# Nanobody variants against plasmid maintenance system killer

Target, plasmid maintenance system killer: MIKSFKDKQAETIARGKRSRKLPHDMQRSALKKLRQLDAAATLDDLRIPPGNRLEALQGDRSGQYSIRINDQWRLCFRFEDGNAQDVEIVDYHYSEAI

Starting nanobody (VHH): QLQLVESGGGLVQAGGSLRLSCTASGRPFDMGWFRQGPGKEREFVALIDIERGRTYYADSVKGRFTISRDNAKNTLYLQMNSLKSEDTAVYYCAAWIIDPNRGDDLEYWGKGTRVTVSS

Computed backbone of the complex, before any changes:
């Protein structure tokens, strides 16, 4: 279950509301991924579907995981004991360009 | 629009083998098999990640089932060996493709093929 958000826009979308600060064309996919994260009991639940591209993050995001929203955006979070914490929508072009 | 057509299901005795096939009408980036047993929820069986060239299996089928793909025929296979009564289920082919217009994932399912394992 999602227990906390780091990012107000992620929370807005998770509640079924439209974000004014994020691109319109990614928000339906973002909601789909947020619902999958909320329903997950384990990290392995997020490995399927494989389009999620579940990965453990490194560097200054060490201790976090991500799943793919689309080519540009990812959902980042901490996951422990069936709970997702600090859920955030991140522009992954910046993080992957290194 | 991706279409998936499964075949190869049937009745087989415990300890036997069966090979499932799934033909796709497009070019998905990943394909997999799921199953739904009587009175149970749909569960993961096997996945082939075409981009990374990796295969994944549920613990309950590891060492007994093999997923493979023939790229030329656009066909996914599940070779099932040492079958048990617990493997009785409807088996579904699944595929994932990236929507070229939106960049988000599209998920497709076949209609399923029944496998019955008798004692």
């Amino acid at each position: 279950m999602i227990k906390s958000f780091k990012d107000k826009q992620a929370e807005t979308i998770a509640r079924g509301k439209r974000s004014r600060k994020l691109p319109h064309d990614m928000q339906r996919s973002a909601l789909k991924k947020l619902r999958q994260l909320d329903a997950a009991a384990t990290l392995d639940d997020l490995r399927i579907p494989p389009g999620n591209r579940l990965e453990a993050l490194q560097g200054d995001r060490s201790g976090q995981y991500s799943i793919r929203i689309n080519d540009q955006w990812r959902l980042c979070f901490r996951f422990e004991d069936g709970n997702a914490q600090d859920v955030e929508i991140v522009d992954y072009h910046y993080s992957e360009a290194i | 629009q991706l279409q998936l057509v499964e075949s190869g299901g049937g009745l087989v005795q415990a300890g036997g083998s069966l090979r499932l096939s799934c033909t796709a009408s497009g070019r998905p980036f990943d394909m997999g098999w799921f199953r739904q047993g009587p009175g149970k929820e749909r569960e993961f069986v096997a996945l082939i990640d075409i981009e990374r060239g990796r295969t994944y299996y549920a613990d309950s089928v590891k060492g007994r089932f093999t997923i493979s793909r023939d790229n030329a025929k656009n066909t996914l296979y599940l070779q099932m060996n040492s079958l048990k009564s617990e493997d009785t289920a409807v088996y579904y082919c699944a595929a994932w493709i990236i929507d070229p217009n939106r960049g988000d994932d599209l998920e497709y399912w076949g209609k399923g093929t029944r496998v019955t394992v008798s004692s």

The modelled site on the target comprised a helical patch (D25, M26, R28, S29), a stretch of helix and loop from D44 to R53, the strand R68–N70, and loop residues D71 and Y94. Numbering is sequential along each chain and follows no antibody scheme. All structures and outcomes came from a prediction model, so real binding may differ.

Each variant was compared with the template, the best design up to that point. Mutations always refer to the binder.

## The CDR loops and their neighbors

R102→S changed an arginine in CDR3. Its original contacts were unknown, since the starting nanobody could not be placed reliably on the target. When this mutation was applied, predicted binding went up, and the variant became the template. The complex now had a defined arrangement, with S102 just grazing target R28 and S29. Removing a positive charge near R28 may have helped in this background, but such light contacts explained little.

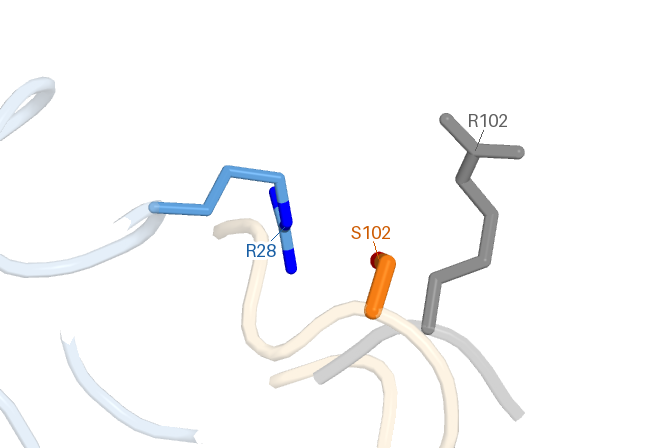
R102→S near target R28, with the old binder overlaid on the new pose (old side chain gray, new orange, target residues blue). The close-ups each come from a single predicted structure, whose polar contacts are dashed; the discussion ignores those that don't recur across predictions.

D49→Y/D105→Y replaced two aspartates. D49 had formed a salt bridge with target R53, while D105 had paired with target K33 and rested against P49. In silico, affinity was on par with the template, which was retained. Y49 lay against target P50 and R53, and Y105 against P49 and G51, with a hydrogen bond to the G51 backbone. Binder R52 lost its contacts with target R53 and E55. The added aromatic packing probably just offset the lost polar interactions.

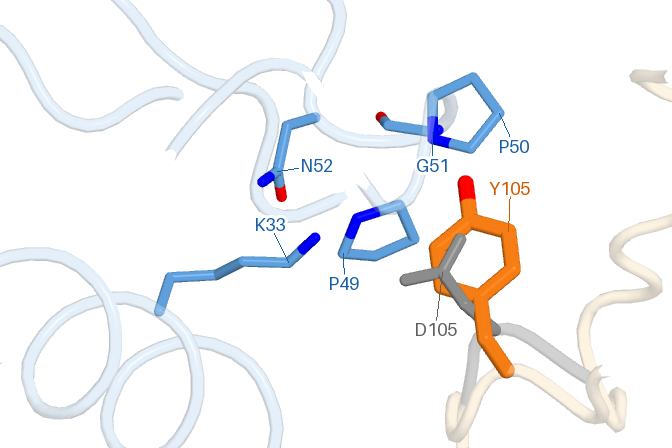
D105→Y with target K33, P49, P50, G51 and N52.

P100→G exchanged a CDR3 proline that had no consistent partner on the target. Once it was introduced, the modelled interaction stayed about as strong, and the template was unchanged. G100 made a main-chain hydrogen bond with target D71, and binder F44 met target I48. However, binder R52 let go of target R53, and D105 of target K33, so gains and losses seemingly cancelled.

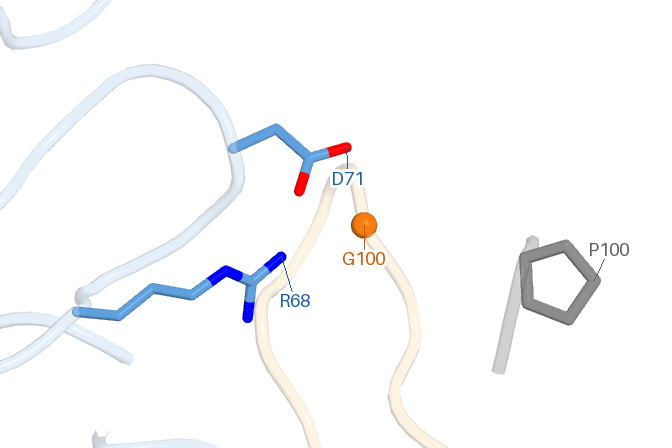
P100→G with target R68 and D71, the old binder overlaid on the new pose.

W96→L altered the base of CDR3, where the tryptophan had lain against target I48 and P50. Predicted binding was greatly diminished, and W96 was kept. The model found no dependable placement for the variant. A broad indole can cover a proline ring and an aliphatic side chain together, which leucine was probably too small to do.

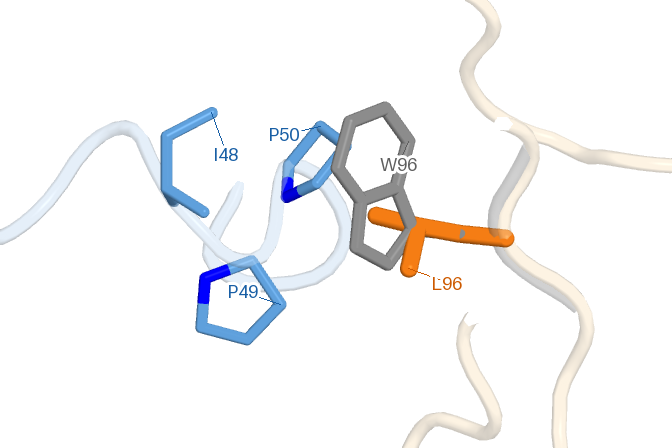
W96→L overlaid on the template's pose, with target I48, P49 and P50.

R54→P replaced a CDR2 arginine that had formed a salt bridge with target E55. With proline installed, the nanobody was predicted to be an inferior binder and was set aside. Its position on the target became uncertain. Either the missing charge or proline's restriction of the backbone could have been responsible.

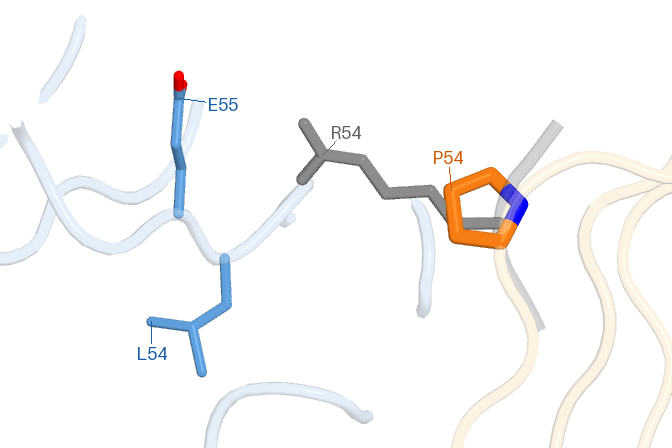
R54→P with target L54 and E55.

F29→D put an acid in CDR1, where phenylalanine had only brushed target R53. When it was applied, computed binding stayed flat, and the template stood. D29 also made only glancing contact with R53. Binder I98 gained packing against target G51, and the P100 backbone a hydrogen bond to target R68, while binder E51 and R52 lost hold of target R53. Contact appeared to shift from CDR2 toward CDR3 without net benefit.

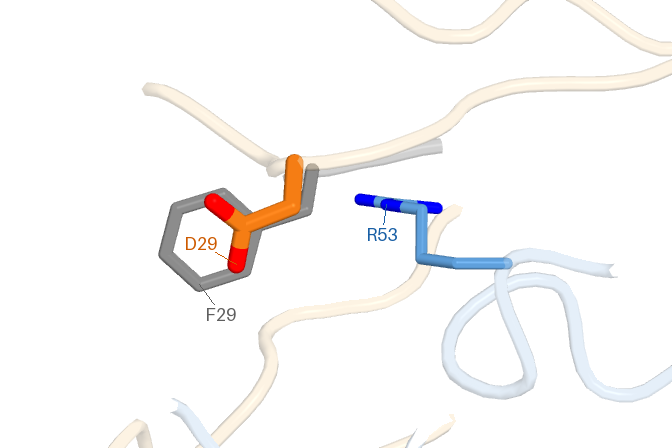
F29→D beside target R53.

L47→I/G103→A combined a change just before CDR2, where leucine had covered target I48 and P50, with one at a CDR3 glycine that had no stable contact. In silico, affinity declined relative to the template, and neither mutation was kept. No reliable complex emerged. Isoleucine's branching near the backbone might have spoiled the fit, or alanine might have restricted the loop, but the two effects could not be separated.

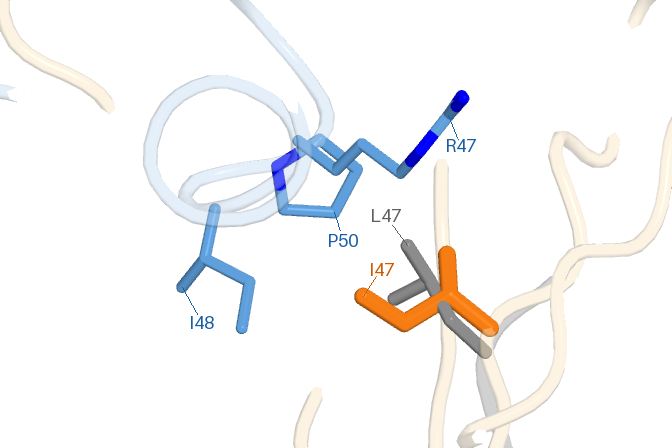
L47→I with target R47, I48 and P50.

## CDR3 and the target strand

F29→D/P100→G joined two mutations already tried singly, at the phenylalanine that skimmed target R53 and the proline without a regular partner. Once both were introduced, the predicted interaction strengthened, and this variant became the template.

The G100 backbone hydrogen-bonded to target R68 and D71, and the N101 backbone to target N70. Binder F44 and I98 settled against target I48 and G51, respectively, although E51 and R52 again released target R53. Glycine has the amide hydrogen that proline lacks and allows more backbone shapes, which probably let CDR3 lie along the strand. The benefit required D29 as well, since neither mutation had helped alone.

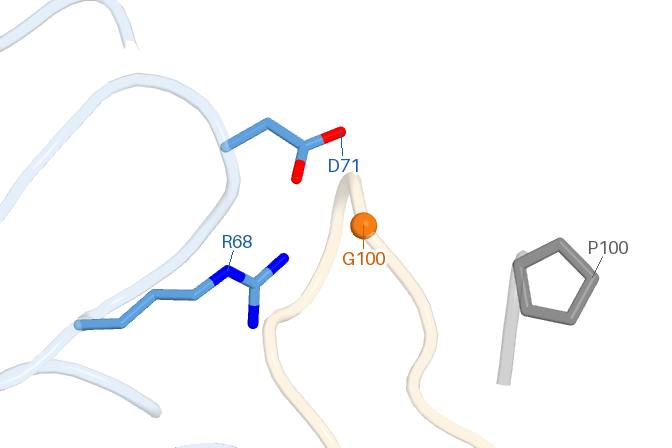
P100→G in the double variant, with target R68 and D71 and the old binder overlaid on the new pose.

G100→S/L106→I changed the glycine bonded to target R68 and D71, along with a leucine that had no persistent target contact. Modelled binding was reduced by the pair, which was dropped. S100 kept only a faint contact with D71, and I106 remained uninvolved. Binder N101 lost its bond to target N70, though D105 gained one to the target G51 backbone. This pattern suggested that the loop needed glycine's flexibility, without excluding an effect of I106.

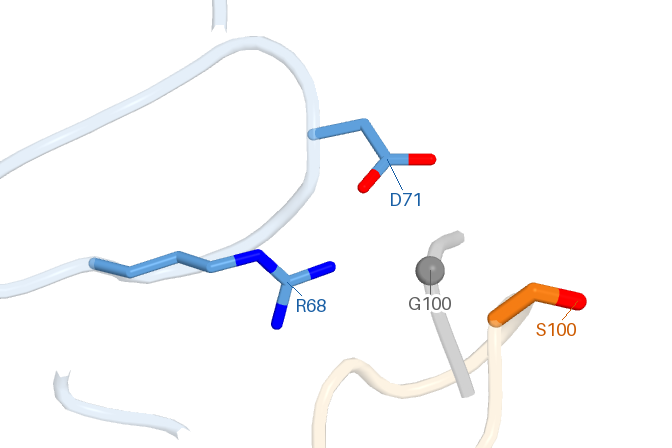
G100→S with target R68 and D71.

## Around the target's I48–P50 segment

L47→W/I98→T/D105→W changed three residues facing one segment. L47 had touched target I48 and P50, I98 had touched G51, and D105 had touched P49. With all three installed, the nanobody was predicted to be a far poorer binder, and the template was retained. The model could no longer settle on a binding position. Two added indoles may have crowded the segment, or threonine may have weakened nonpolar packing, but no single mutation could be blamed.

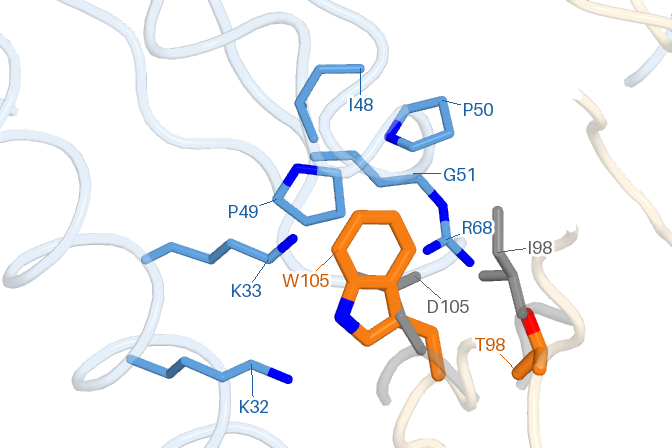
D105→W and I98→T overlaid on the template's pose, with target K32, K33, I48–G51 and R68.

Y56→K replaced a tyrosine at the end of CDR2 that had leaned on target R47. When it was applied, predicted binding went down, so Y56 stayed. Lysine still reached R47 but brought a positive charge close to it, and binder F44 lost contact with target I48. An aromatic ring is a good partner for arginine's flat guanidinium group, whereas lysine probably repelled it.

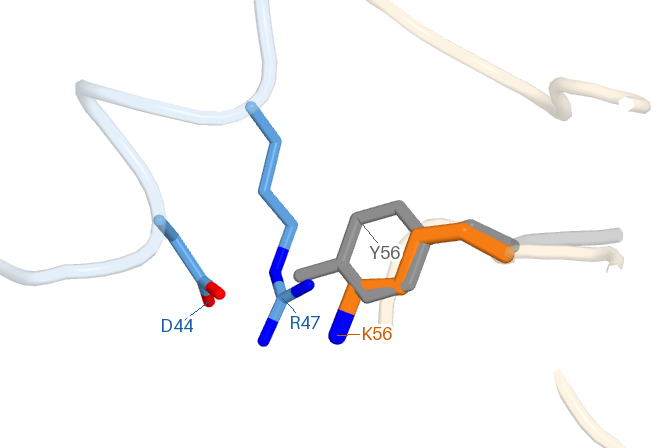
Y56→K with target D44 and R47.

D30→W changed a CDR1 aspartate that had touched target P50 and formed a salt bridge with R53. In silico, affinity fell below that of the template, and the variant was discarded. W30 still lay against P50, but the salt bridges to target R53 from both D30 and binder D49 were gone. The larger nonpolar surface apparently did not repay that loss.

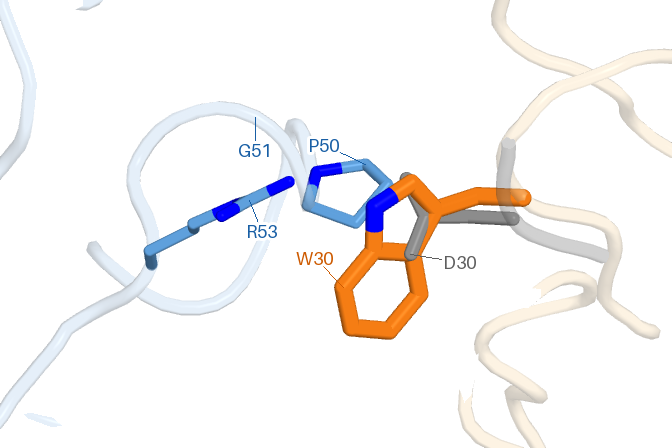
D30→W with target P50, G51 and R53.

## The helical patch and the R53 edge

D104→G removed a CDR3 side chain that had made salt bridges with target R28 and K32. Computed binding was diminished by it, and the template stood. G104 had no lasting contact, and binder N101 lost its hydrogen bond to target N70, although D105 gained one to the target G51 backbone. Glycine offered nothing in place of the charge pairs and may also have loosened the loop.

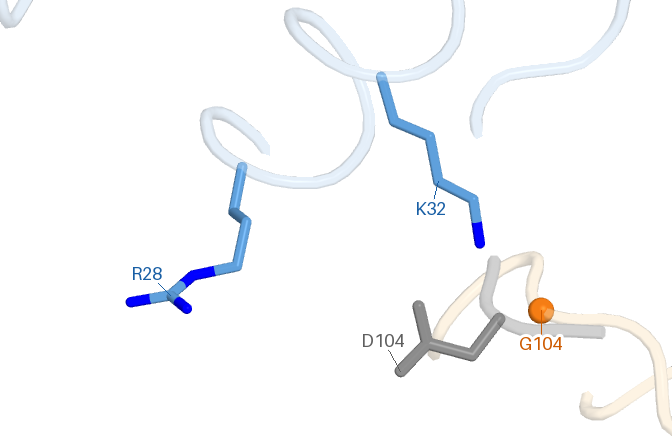
D104→G with target R28 and K32.

G103→E/D104→W/D105→P rewrote three consecutive CDR3 residues. G103 had sat lightly against target S29, K32, K33 and R68–N70, D104 had paired with R28 and K32, and D105 had rested on P49. Here predicted binding was sharply reduced, and none of the mutations was carried forward. The variant had no trustworthy docked arrangement. Glycine's many neighbors suggested little room for glutamate, though the lost salt bridges or the rigid proline could have mattered as much.

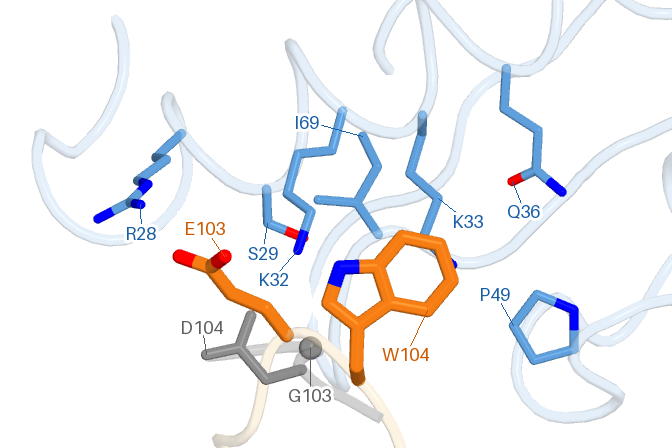
G103→E and D104→W with target R28, S29, K32, K33, Q36, P49 and I69.

D30→M returned to the aspartate that contacted target P50 and paired with R53. With methionine installed, the nanobody was predicted to be a much weaker binder, and the template was unchanged. M30 kept only the P50 contact. Binder E51 gained a salt bridge to target R53, but binder F44 and L47 both came away from target I48. The cost therefore seemed to extend beyond the lost charge pair into the nonpolar center of the interface.

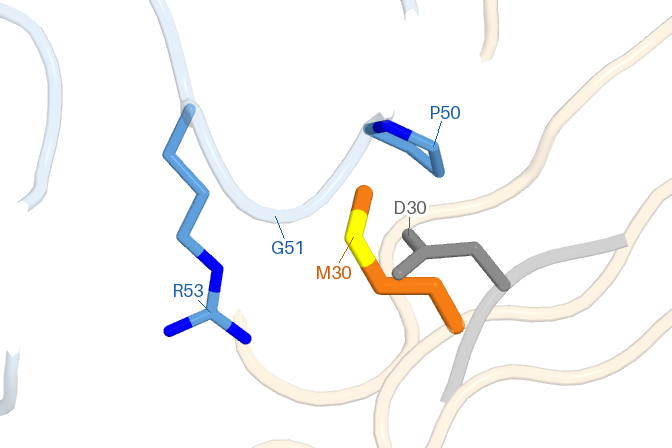
D30→M with target P50, G51 and R53.

D30→M/L47→W/D104→L changed three separate parts of the binding surface. D30 had engaged target P50 and R53, L47 had covered I48 and P50, and D104 had paired with R28 and K32. When these mutations were applied, predicted binding went up, and the variant became the template.

M30 now lay across target P50, G51 and R53. W47 rested on P50 and hydrogen-bonded to the backbone of target R47, while L104 fitted against target R28 and S29. Binder E51 and R52 regained target R53, and Y56 reached target I48. In exchange, binder I98, S102 and D105 lost interactions with target G51, S29 and P49, respectively.

Arginine has a hydrocarbon stem as well as a charge, so methionine and leucine can be reasonable partners for it. Yet M30 had fared badly alone, as had W47 in another combination, and L104 was never tried singly. The three probably suited a slightly different seating of the nanobody, and the credit belonged to the set.

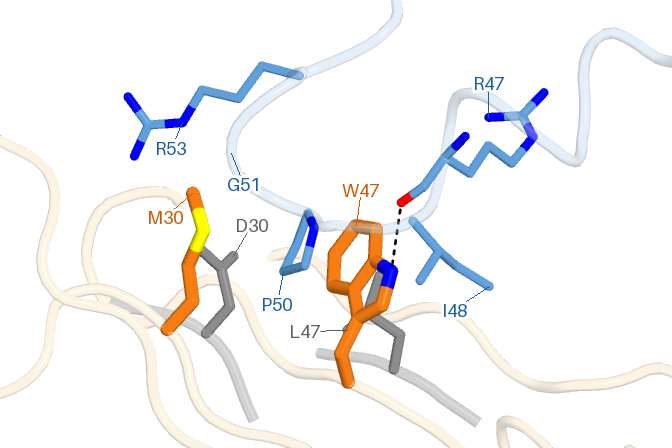
D30→M and L47→W with target R47, I48, P50, G51 and R53.

S102→R restored the starting residue at a position where serine lightly contacted target D25, M26, S29, I69 and N70. In silico, affinity improved over the template, and the mutation was kept. R102 grazed the same residues, so the contacts did not explain the gain. Longer-range attraction to target D25 was possible, though no salt bridge appeared. Because the opposite mutation had helped earlier, the preference here seemed to depend on the rest of the binder.

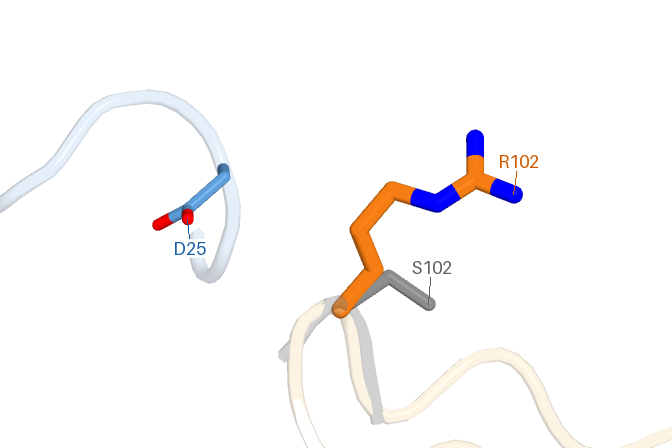
S102→R near target D25.

## What this target wanted from a binder

The best design overall was this last variant: QLQLVESGGGLVQAGGSLRLSCTASGRPDMMGWFRQGPGKEREFVAWIDIERGRTYYADSVKGRFTISRDNAKNTLYLQMNSLKSEDTAVYYCAAWIIDGNRGLDLEYWGKGTRVTVSS

It differed from the start by F29→D/D30→M/L47→W/P100→G/D104→L and ranked far higher in predicted binding, although the model was only moderately confident of its interface.

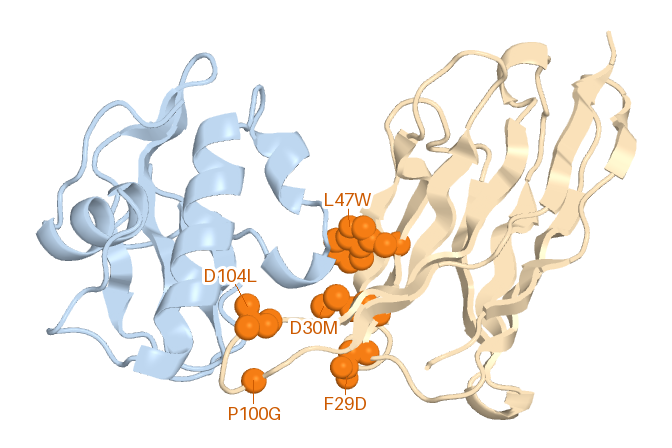
The whole final complex, with the target pale blue, the binder pale orange and side chains that differ from the start as orange spheres.

The predictions favored aromatic and other nonpolar side chains around target I48–P50. Binder F34 and F44 met I48, W96 covered P49 and P50, and W47 and M30 also lay against P50. Beside them, binder Y56 supplied a ring for target R47 and a hydrogen bond to D44.

Along the target strand, the predictions favored backbone hydrogen bonding, with binder D99, G100 and N101 engaging target R68, D71 and N70, respectively. Glycine at 100 helped together with D29, and binder D105 added a salt bridge to target R68. At the helical patch, the small G103 bonded through its backbone to target S29, L104 packed against R28 and S29, and arginine outranked serine at 102 in the final background.

The predictions disfavored shrinking W96, placing lysine at 56 or proline at 54, and, more tentatively, enlarging G100 or G103. Giving up the acids at 30 and 104 was costly one at a time, and paid only when M30, W47 and L104 arrived together with new packing to replace the salt bridges.